# Shaping a minibinder against a bacterial HPr domain-containing protein

Our target is a bacterial HPr domain-containing protein.

Here is its sequence: MNYGERLVTVENRLGLHARPAAELVKLAAKFESEITISKDEMAVNGKSILGVMTLAAECGSVLLLKAEGADAERAVEELAKLLAHNYQEE

And here is the minibinder we start from: GVEEIISRSVEEVVPLFPGIPPDRKKAVIDLFKELARAVHAFETGGEDPDPVLRKVVEAVKEMSADEKRLKARMAQRHFELSEEAAQ

Co-folded model of the target and the binder:
Amino acid sequence: MNYGERLVTVENRLGLHARPAAELVKLAAKFESEITISKDEMAVNGKSILGVMTLAAECGSVLLLKAEGADAERAVEELAKLLAHNYQEE
Amino acid sequence: GVEEIISRSVEEVVPLFPGIPPDRKKAVIDLFKELARAVHAFETGGEDPDPVLRKVVEAVKEMSADEKRLKARMAQRHFELSEEAAQ
């Protein structure tokens, strides 16, 4: 299947600020798939750090991850893992 | 070059904010250019762009909140006129 999508909640207490956004974009760049990250009605290129930061996703924000390409299912799975664990505190 | 990268990044992001009033559009573009420069510097080892991001987010939230309030009032007025016409 050349398509994947997944809902994920931002678990980082400070939200998707510069450092976690840069890590997210770096991971996204490893996949061949086109990646779109959506919050509410705003959709951005997941390989664009400016786009990702502009979402201004706070902790608790629900994001829709979409990927289209040969590695789409792996891309959404790995990106979701990063968003669920980055800067999470127990 | 760098200026072309910045301009392209801003062109991709600005349309994501359709609620920007025309008289504020230039100011918003300038804010996004400032953010794009800060992000580029951060990617090359520079300072943290989060203060600039916070500035841009707050400005956009204010514009968006005003647009939503206006749309809600227009929708409420339309409903009220429909109720009156039904009398």
């Amino acid at each position: 299947m050349n398509y994947g999508e997944r809902l994920v909640t931002v678990e980082n207490r400070l939200g998707l600020h510069a450092r976690p956004a840069a890590e997210l974009v770096k991971l996204a760049a490893k996949f061949e798939s086109e990646i779109t990250i959506s919050k509410d009605e705003m959709a951005v290129n997941g390989k664009s750090i400016l786009g990702v930061m502009t979402l201004a996703a706070e902790c608790g924000s629900v994001l829709l991850l979409k990927a289209e390409g040969a590695d789409a299912e792996r891309a959404v799975e790995e990106l979701a893992k990063l968003l669920a664990h980055n800067y999470q505190e127990e | 070059g760098v200026e072309e990268i910045i301009s392209r990044s801003v062109e991709e992001v600005v349309p994501l904010f359709p609620g920007i009033p025309p008289d504020r559009k230039k100011a918003v573009i300038d804010l996004f250019k400032e953010l794009a420069r800060a992000v580029h510097a951060f990617e090359t080892g520079g300072e943290d762009p989060d203060p600039v991001l916070r500035k841009v987010v707050e400005a956009v939230k204010e514009m968006s909140a005003d647009e939503k309030r206006l749309k809600a009032r227009m929708a409420q007025r339309h409903f009220e006129l429909s109720e009156e016409a039904a009398q």

Every structure and binding outcome we discuss is a computed prediction, and none is measured in an experiment.

## Design 1

Relative to the running best, for now our starting binder, changing valine 13 to tyrosine and leucine 16 to aspartate weakens the predicted association. Beforehand, the binder's first helix rests Val13 against target Leu50 and Thr54, and Leu16 against target Met42. Afterward, the binder cannot be placed reliably. A bulky ring or a charge may suit this largely nonpolar patch poorly, and we keep neither.

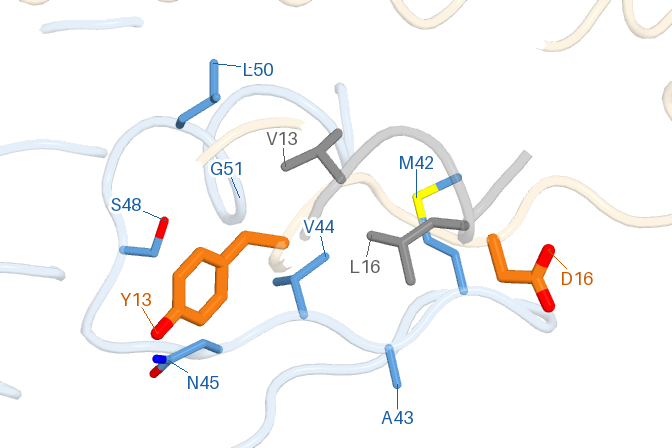
Valine 13 to tyrosine and leucine 16 to aspartate are overlaid on the earlier pose, with old side chains gray, new ones orange, and target residues, including Met42 and Leu50, blue. Only one of the repeated predictions is pictured each time, with dashes for its possible hydrogen bonds; the discussion ignores those that don't recur across predictions.

## Design 2

If we change methionine 74 to leucine and phenylalanine 79 to histidine, the predicted verdict for binding is no change. Both sit on the binder's fourth helix, and neither has a lasting contact with the target before or after, which probably explains the tie. A tie leaves the running best in place.

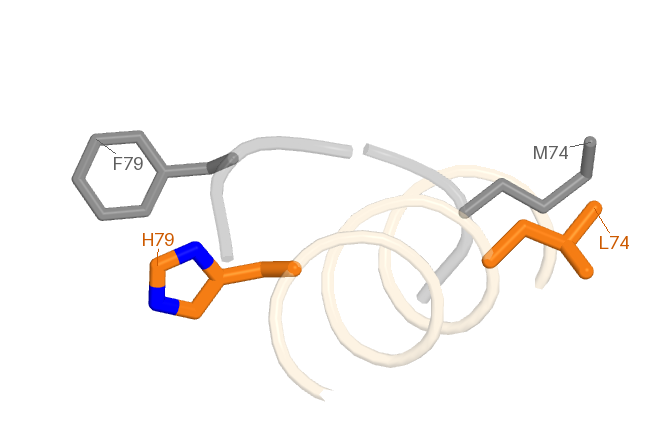
Here are methionine 74 to leucine and phenylalanine 79 to histidine, with no target residue near enough to draw.

## Design 3

Relative to the running best, changing phenylalanine 17 to histidine and glutamate 43 to leucine seems to disfavor complex formation in the prediction. The binder's loop residue Phe17 lies against target Met42 and Thr54, while its Glu43 only grazes target Ile49. The variant has no dependable pose, so we can only suspect that polar histidine is a poor stand-in for a greasy ring.

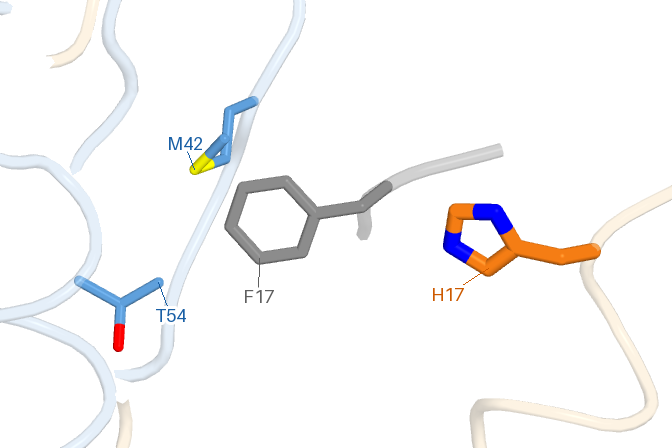
Phenylalanine 17 to histidine is overlaid on the earlier pose beside target Met42 and Thr54.

## Design 4

The binder with aspartate 50 to asparagine and valine 57 to aspartate matches the running best in predicted binding. On its third helix, Asp50 hydrogen-bonds to target His17 and the backbone of target Ala18, whereas asparagine merely brushes them. The new binder Asp57 stays against target Ala56 and forms a salt bridge with target Lys39, but sits near the like charge of target Glu58. The pose shifts, and gains and losses may cancel.

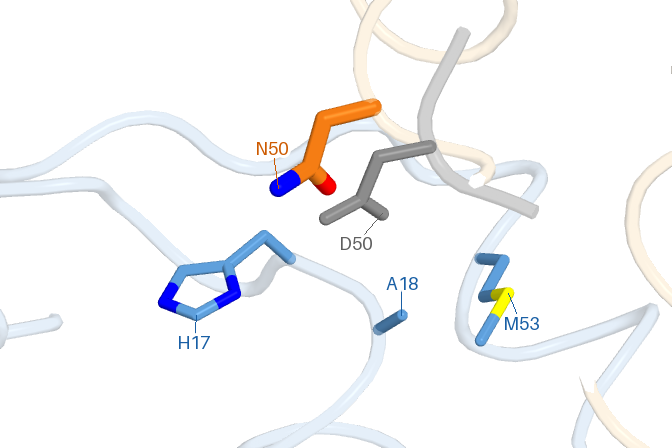
We see aspartate 50 to asparagine with target His17, Ala18 and Met53.

## Design 5

Under glutamate 11 to arginine and leucine 53 to tryptophan, predicted binding is better. Consider binder position 53, on the third helix. Leucine touches only target Met53. Tryptophan spreads across the target's Leu16, His17, Met53 and Ala56, and hydrogen-bonds to the Met53 backbone. Its broad ring system offers both a nonpolar surface and a hydrogen-bond donor.

Binder position 11 stays out of the interface, so tryptophan is the likelier cause, though we never see it added alone. Both substitutions go into the new running best.

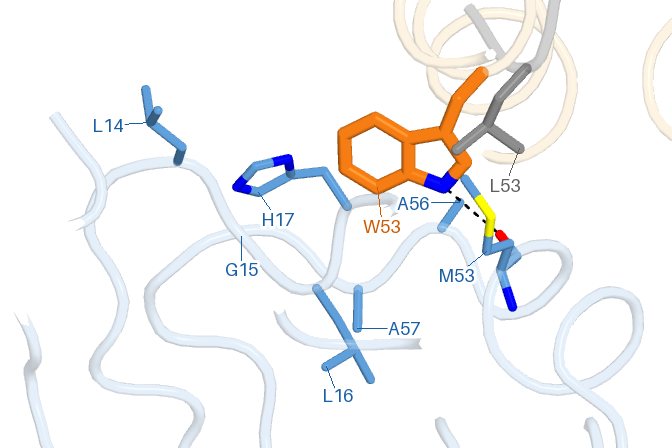
Leucine 53 to tryptophan appears among target residues including Leu16, His17, Met53 and Ala56.

## Design 6

Relative to the running best, changing serine 9 to glutamate and aspartate 50 to glutamate weakens the modelled association. Binder Ser9 just reaches target Leu50, and binder Asp50 bonds to the target's His17 and Ala18. The variant finds no convincing placement. Perhaps the longer acid overshoots those hydrogen bonds, or perhaps a charge is unwelcome beside the leucine.

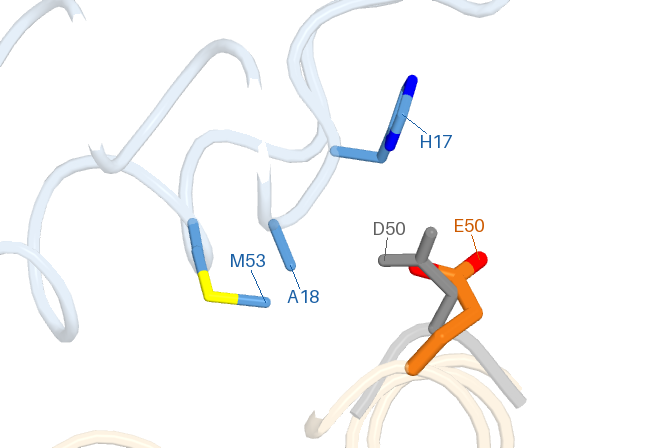
Here is aspartate 50 to glutamate, near target His17, Ala18 and Met53.

## Design 7

If we introduce leucine 16 to phenylalanine and alanine 36 to histidine, we expect no change in binding. Binder position 16 trades the target's Ala43 and Val44 for its Glu41 and Met42. On the binder's second helix, His36 keeps the contact with target Leu50 and adds a hydrogen bond to target Thr54. But binder Val13 and Leu35 let go of that leucine, which may offset the gain.

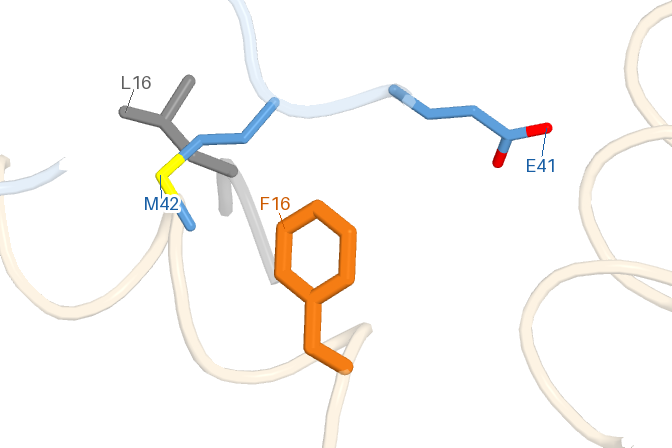
Leucine 16 to phenylalanine is shown with target Glu41 and Met42.

## Design 8

Compared with the running best, phenylalanine 17 to tryptophan with lysine 61 to glutamate is predicted to disfavor complex formation. The larger ring touches the same target residues, Met42 and Thr54. The charge reversal, however, removes binder Lys61's salt bridge to target Glu58, and binder Trp53 also slips off target Leu16 and His17. The lost charge pair is a plausible cause, though we cannot clear the ring.

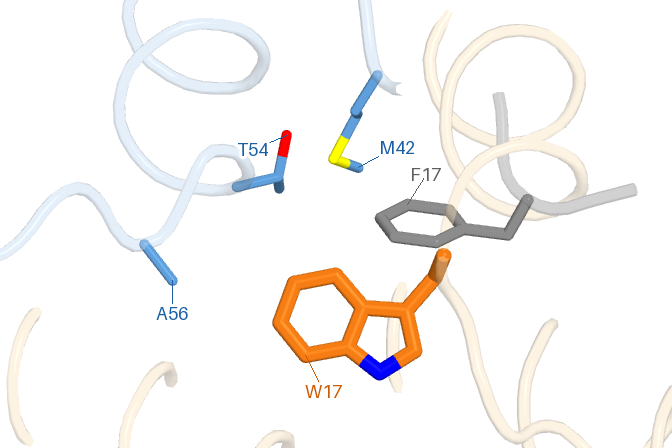
Phenylalanine 17 to tryptophan sits beside target Met42, Thr54 and Ala56.

## Design 9

The binder with serine 9 to aspartate and alanine 36 to glutamine is predicted to underperform the running best by a wide margin. Both original residues are small and touch target Leu50, the serine only lightly. The variant's position on the target is uncertain. As in design 6, we have an acid at binder position 9, which hints that negative charge sits badly near this leucine.

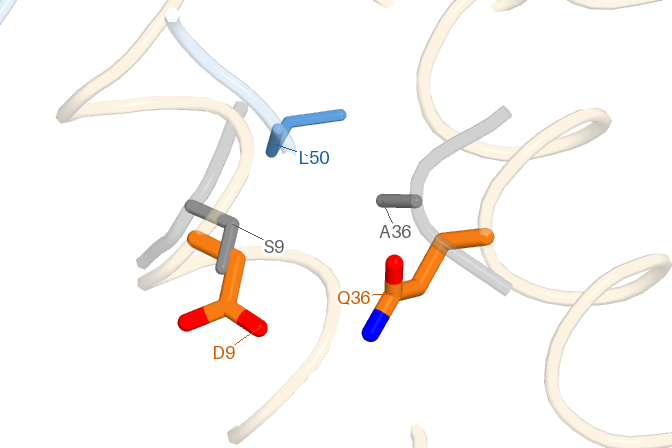
Serine 9 to aspartate and alanine 36 to glutamine are overlaid on the earlier pose by target Leu50.

## Design 10

Under glutamate 43 to alanine and serine 64 to arginine, computed binding is unaffected. Binder position 43 loses touch with target Ile49, as does binder Phe42. In a binder loop, Arg64 now skims target Asp40 and Met42, without forming a salt bridge. Those Ile49 contacts may count for little, or the arginine may compensate.

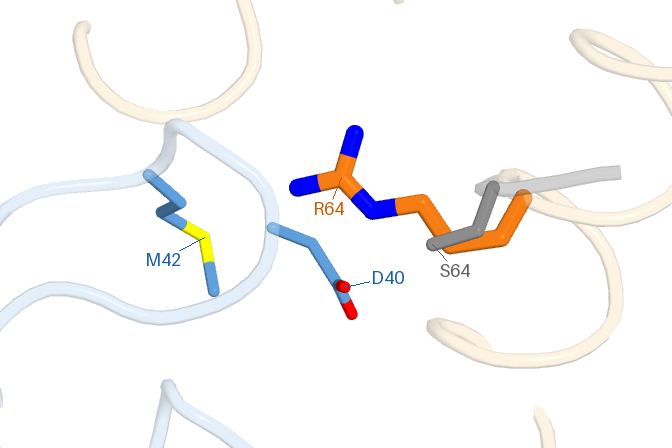
We see serine 64 to arginine with target Asp40 and Met42.

## Design 11

Relative to the running best, changing proline 49 to tyrosine and aspartate 50 to serine greatly weakens the predicted association. Binder Pro49 nestles against target Ala18, right next to the hydrogen bonds made by binder Asp50. With both replaced, no trustworthy pose emerges. Tyrosine may crowd this corner, and serine may be too short to reach target His17.

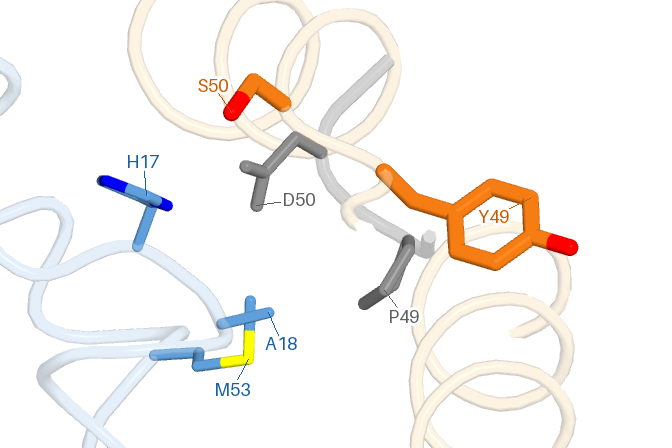
Proline 49 to tyrosine and aspartate 50 to serine appear with target His17, Ala18 and Met53.

## Design 12

If we change the binder's glutamate 58 to proline and histidine 78 to phenylalanine, the predicted verdict is a large improvement in binding. On the binder's fourth helix, His78 has no stable partner, whereas Phe78 lies against target Leu50, a natural hydrophobic pairing. The whole binder also shifts. Its Val13 leaves target Leu50 and Thr54, its Val39 arrives at that leucine, and its Ala65 reaches target Glu41.

Binder position 58 makes no lasting contact either way, but a proline could reshape the third helix and contribute indirectly. We carry both substitutions forward as the new running best.

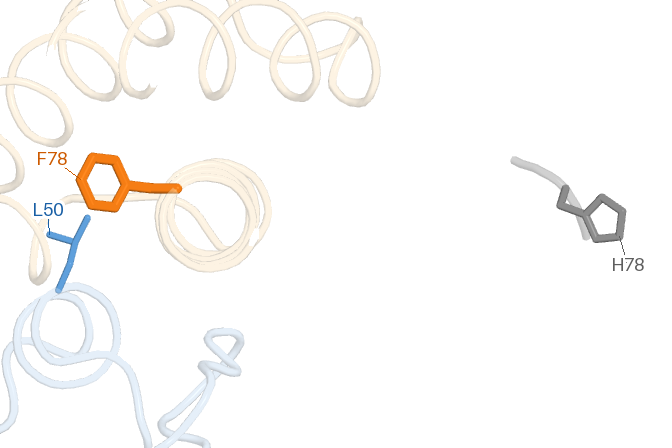
Histidine 78 to phenylalanine is shown by target Leu50, with the old binder overlaid on the new pose.

## Design 13

Relative to the running best, changing glutamate 43 to leucine and lysine 71 to arginine seems to leave modelled complex formation unaffected. Either side chain at binder position 43 touches target Ile49. Binder Arg71 preserves lysine's hydrogen bond to the backbone of target Thr54 and also reaches target Met42, while binder Lys68 loses its salt bridge to target Glu41. It looks like an even trade.

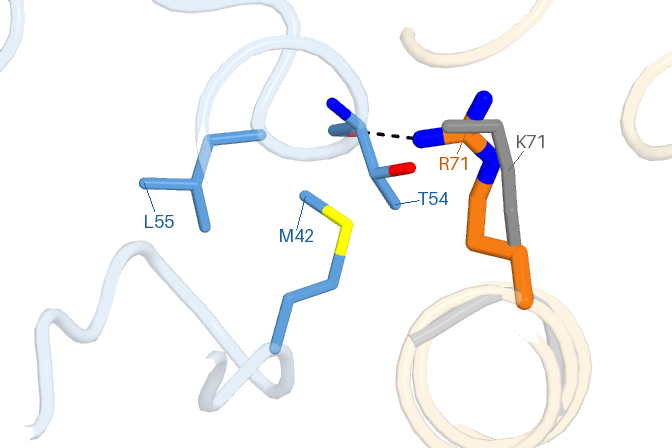
Here is lysine 71 to arginine with target Met42, Thr54 and Leu55.

## Design 14

The binder with alanine 75 to serine and phenylalanine 78 to histidine falls far below the running best in predicted binding. Its Ala75 touches target Leu50 and Thr54, and its Phe78 shares that leucine. Neither polar replacement holds on, and the pose shifts, restoring the old contacts of binder Val13. Binder Pro58 is still present, so we infer that this nonpolar face of the fourth helix matters.

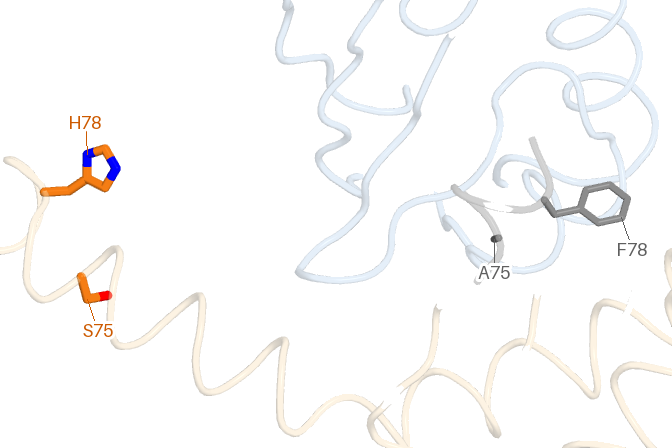
Alanine 75 to serine and phenylalanine 78 to histidine appear with no target residue close enough to draw.

## Design 15

Under aspartate 50 to asparagine and tryptophan 53 to glutamine, predicted binding is worse. Binder Asn50 keeps the hydrogen bond to target Ala18 but loses the one to target His17. Binder Gln53 still touches and bonds to target Met53, yet gives up the target's Gly15, Leu16, His17 and Ala56. Since asparagine is part of a tie in design 4, the missing ring is our stronger suspect.

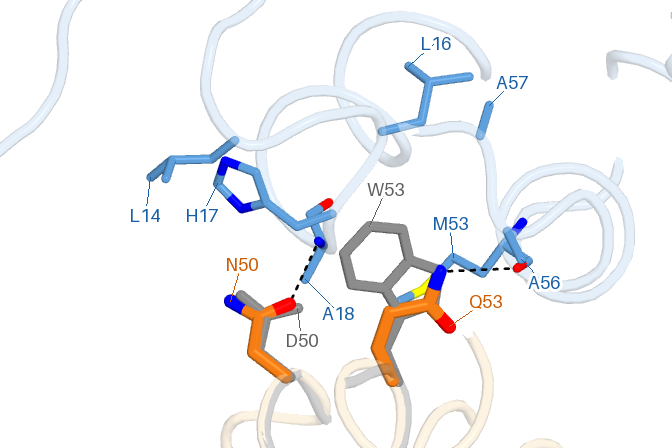
Tryptophan 53 to glutamine and aspartate 50 to asparagine face target residues including His17, Ala18 and Met53.

## Design 16

Relative to the running best, changing proline 49 to tyrosine and arginine 69 to histidine sharply weakens the computed association. Binder Tyr49 retains proline's partners, target Ala18 and Met53, and adds target Ile49 and a hydrogen bond to the Ala18 backbone. Binder position 69 goes from touching target Glu41 to bonding with its backbone. These local contacts do not explain the drop. Elsewhere, binder Lys68 loses its salt bridge to target Asp40, so the wider fit may suffer.

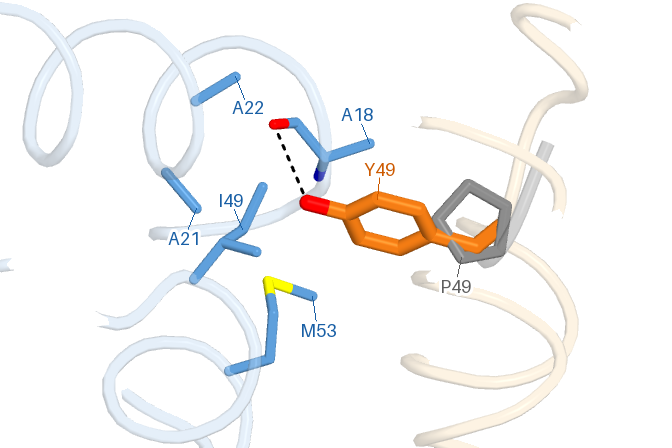
Proline 49 to tyrosine is drawn with target residues including Ala18, Ile49 and Met53.

## Design 17

If we introduce arginine 54 to glutamine and lysine 71 to arginine, the prediction for binding is no change. Binder position 54 remains outside the interface. Binder Arg71 again keeps target Thr54 and adds target Met42, and again the bridge from binder Lys68 to target Glu41 goes. Either long, positive side chain appears to serve.

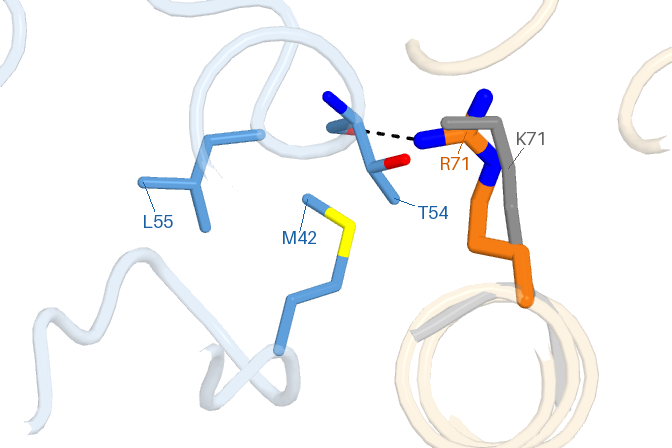
Lysine 71 to arginine lies beside target Met42, Thr54 and Leu55.

## Design 18

Against the running best, proline 49 to tryptophan with alanine 65 to lysine is predicted to strongly disfavor complex formation. Each position keeps its target partners, Ala18 and Met53 for the first and Glu41 for the second. But next door, binder Asp50 loses its hydrogen bonds to target His17 and Ala18. As in designs 11 and 16, a large ring in place of proline may disturb how the binder sits.

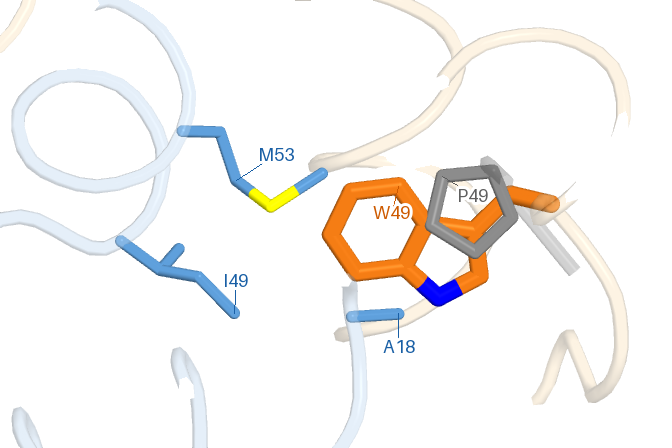
We see proline 49 to tryptophan with target Ala18, Ile49 and Met53.

## Design 19

The binder with alanine 65 to glycine and lysine 68 to glutamate is expected to bind far less well than the running best. Its Ala65 touches target Glu41, and its Lys68 forms salt bridges with target Asp40 and Glu41. Neither replacement keeps a stable contact. Those acids probably repel glutamate, and glycine may also loosen the fourth helix.

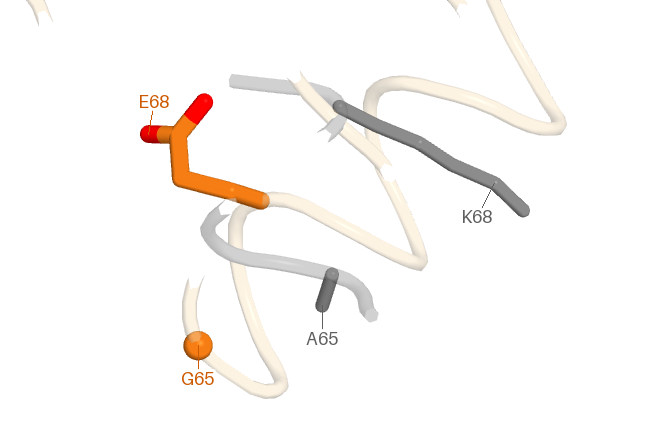
Lysine 68 to glutamate and alanine 65 to glycine are shown with no target residue within drawing range.

## What this target asks of a binder

Our overall best is design 12, predicted to bind far better than the start. It carries glutamate 11 to arginine, leucine 53 to tryptophan, glutamate 58 to proline and histidine 78 to phenylalanine.

Here is its sequence: GVEEIISRSVREVVPLFPGIPPDRKKAVIDLFKELARAVHAFETGGEDPDPVWRKVVPAVKEMSADEKRLKARMAQRFFELSEEAAQ

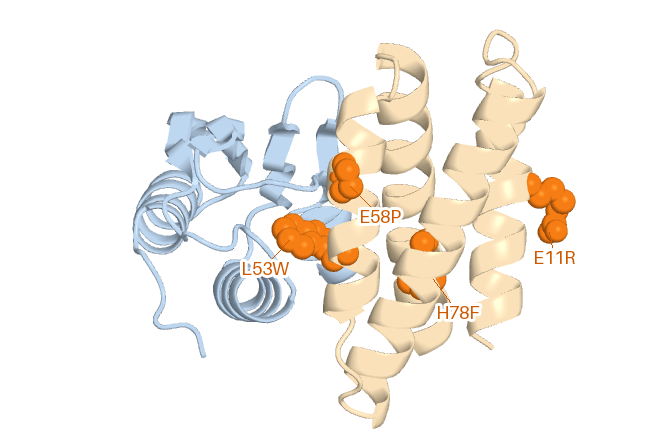
The whole final complex has the target in pale blue, the binder in pale orange, and side chains that differ from the start as orange spheres.

So what do we take away? Our substitutions all come in pairs, so lessons about single positions are inferences.

First, the predictions favor nonpolar cover for target Leu50, supplied by the binder's Phe78 and small Ala75, together with its Leu35, Ala36 and Val39. Second, they favor tryptophan at binder position 53, spanning the target from the His17 loop to Met53 and Ala56. Nearby, they favor the binder's compact Pro49 and hydrogen-bonding Asp50, although asparagine can be tolerated there. Third, they favor positive charge opposite the target's acidic loops: binder Lys68 for target Asp40 and Glu41, and binder Lys61 for target Glu58. Binder position 71 accepts lysine or arginine, and position 43 appears forgiving.

On the binder, the predictions steer us away from large rings at position 49, acids at 9, 61 and 68, a smaller polar residue at 53, and polar replacements at 75 and 78. And they remind us to check the whole interface, because a side chain can gain contacts of its own while predicted binding falls.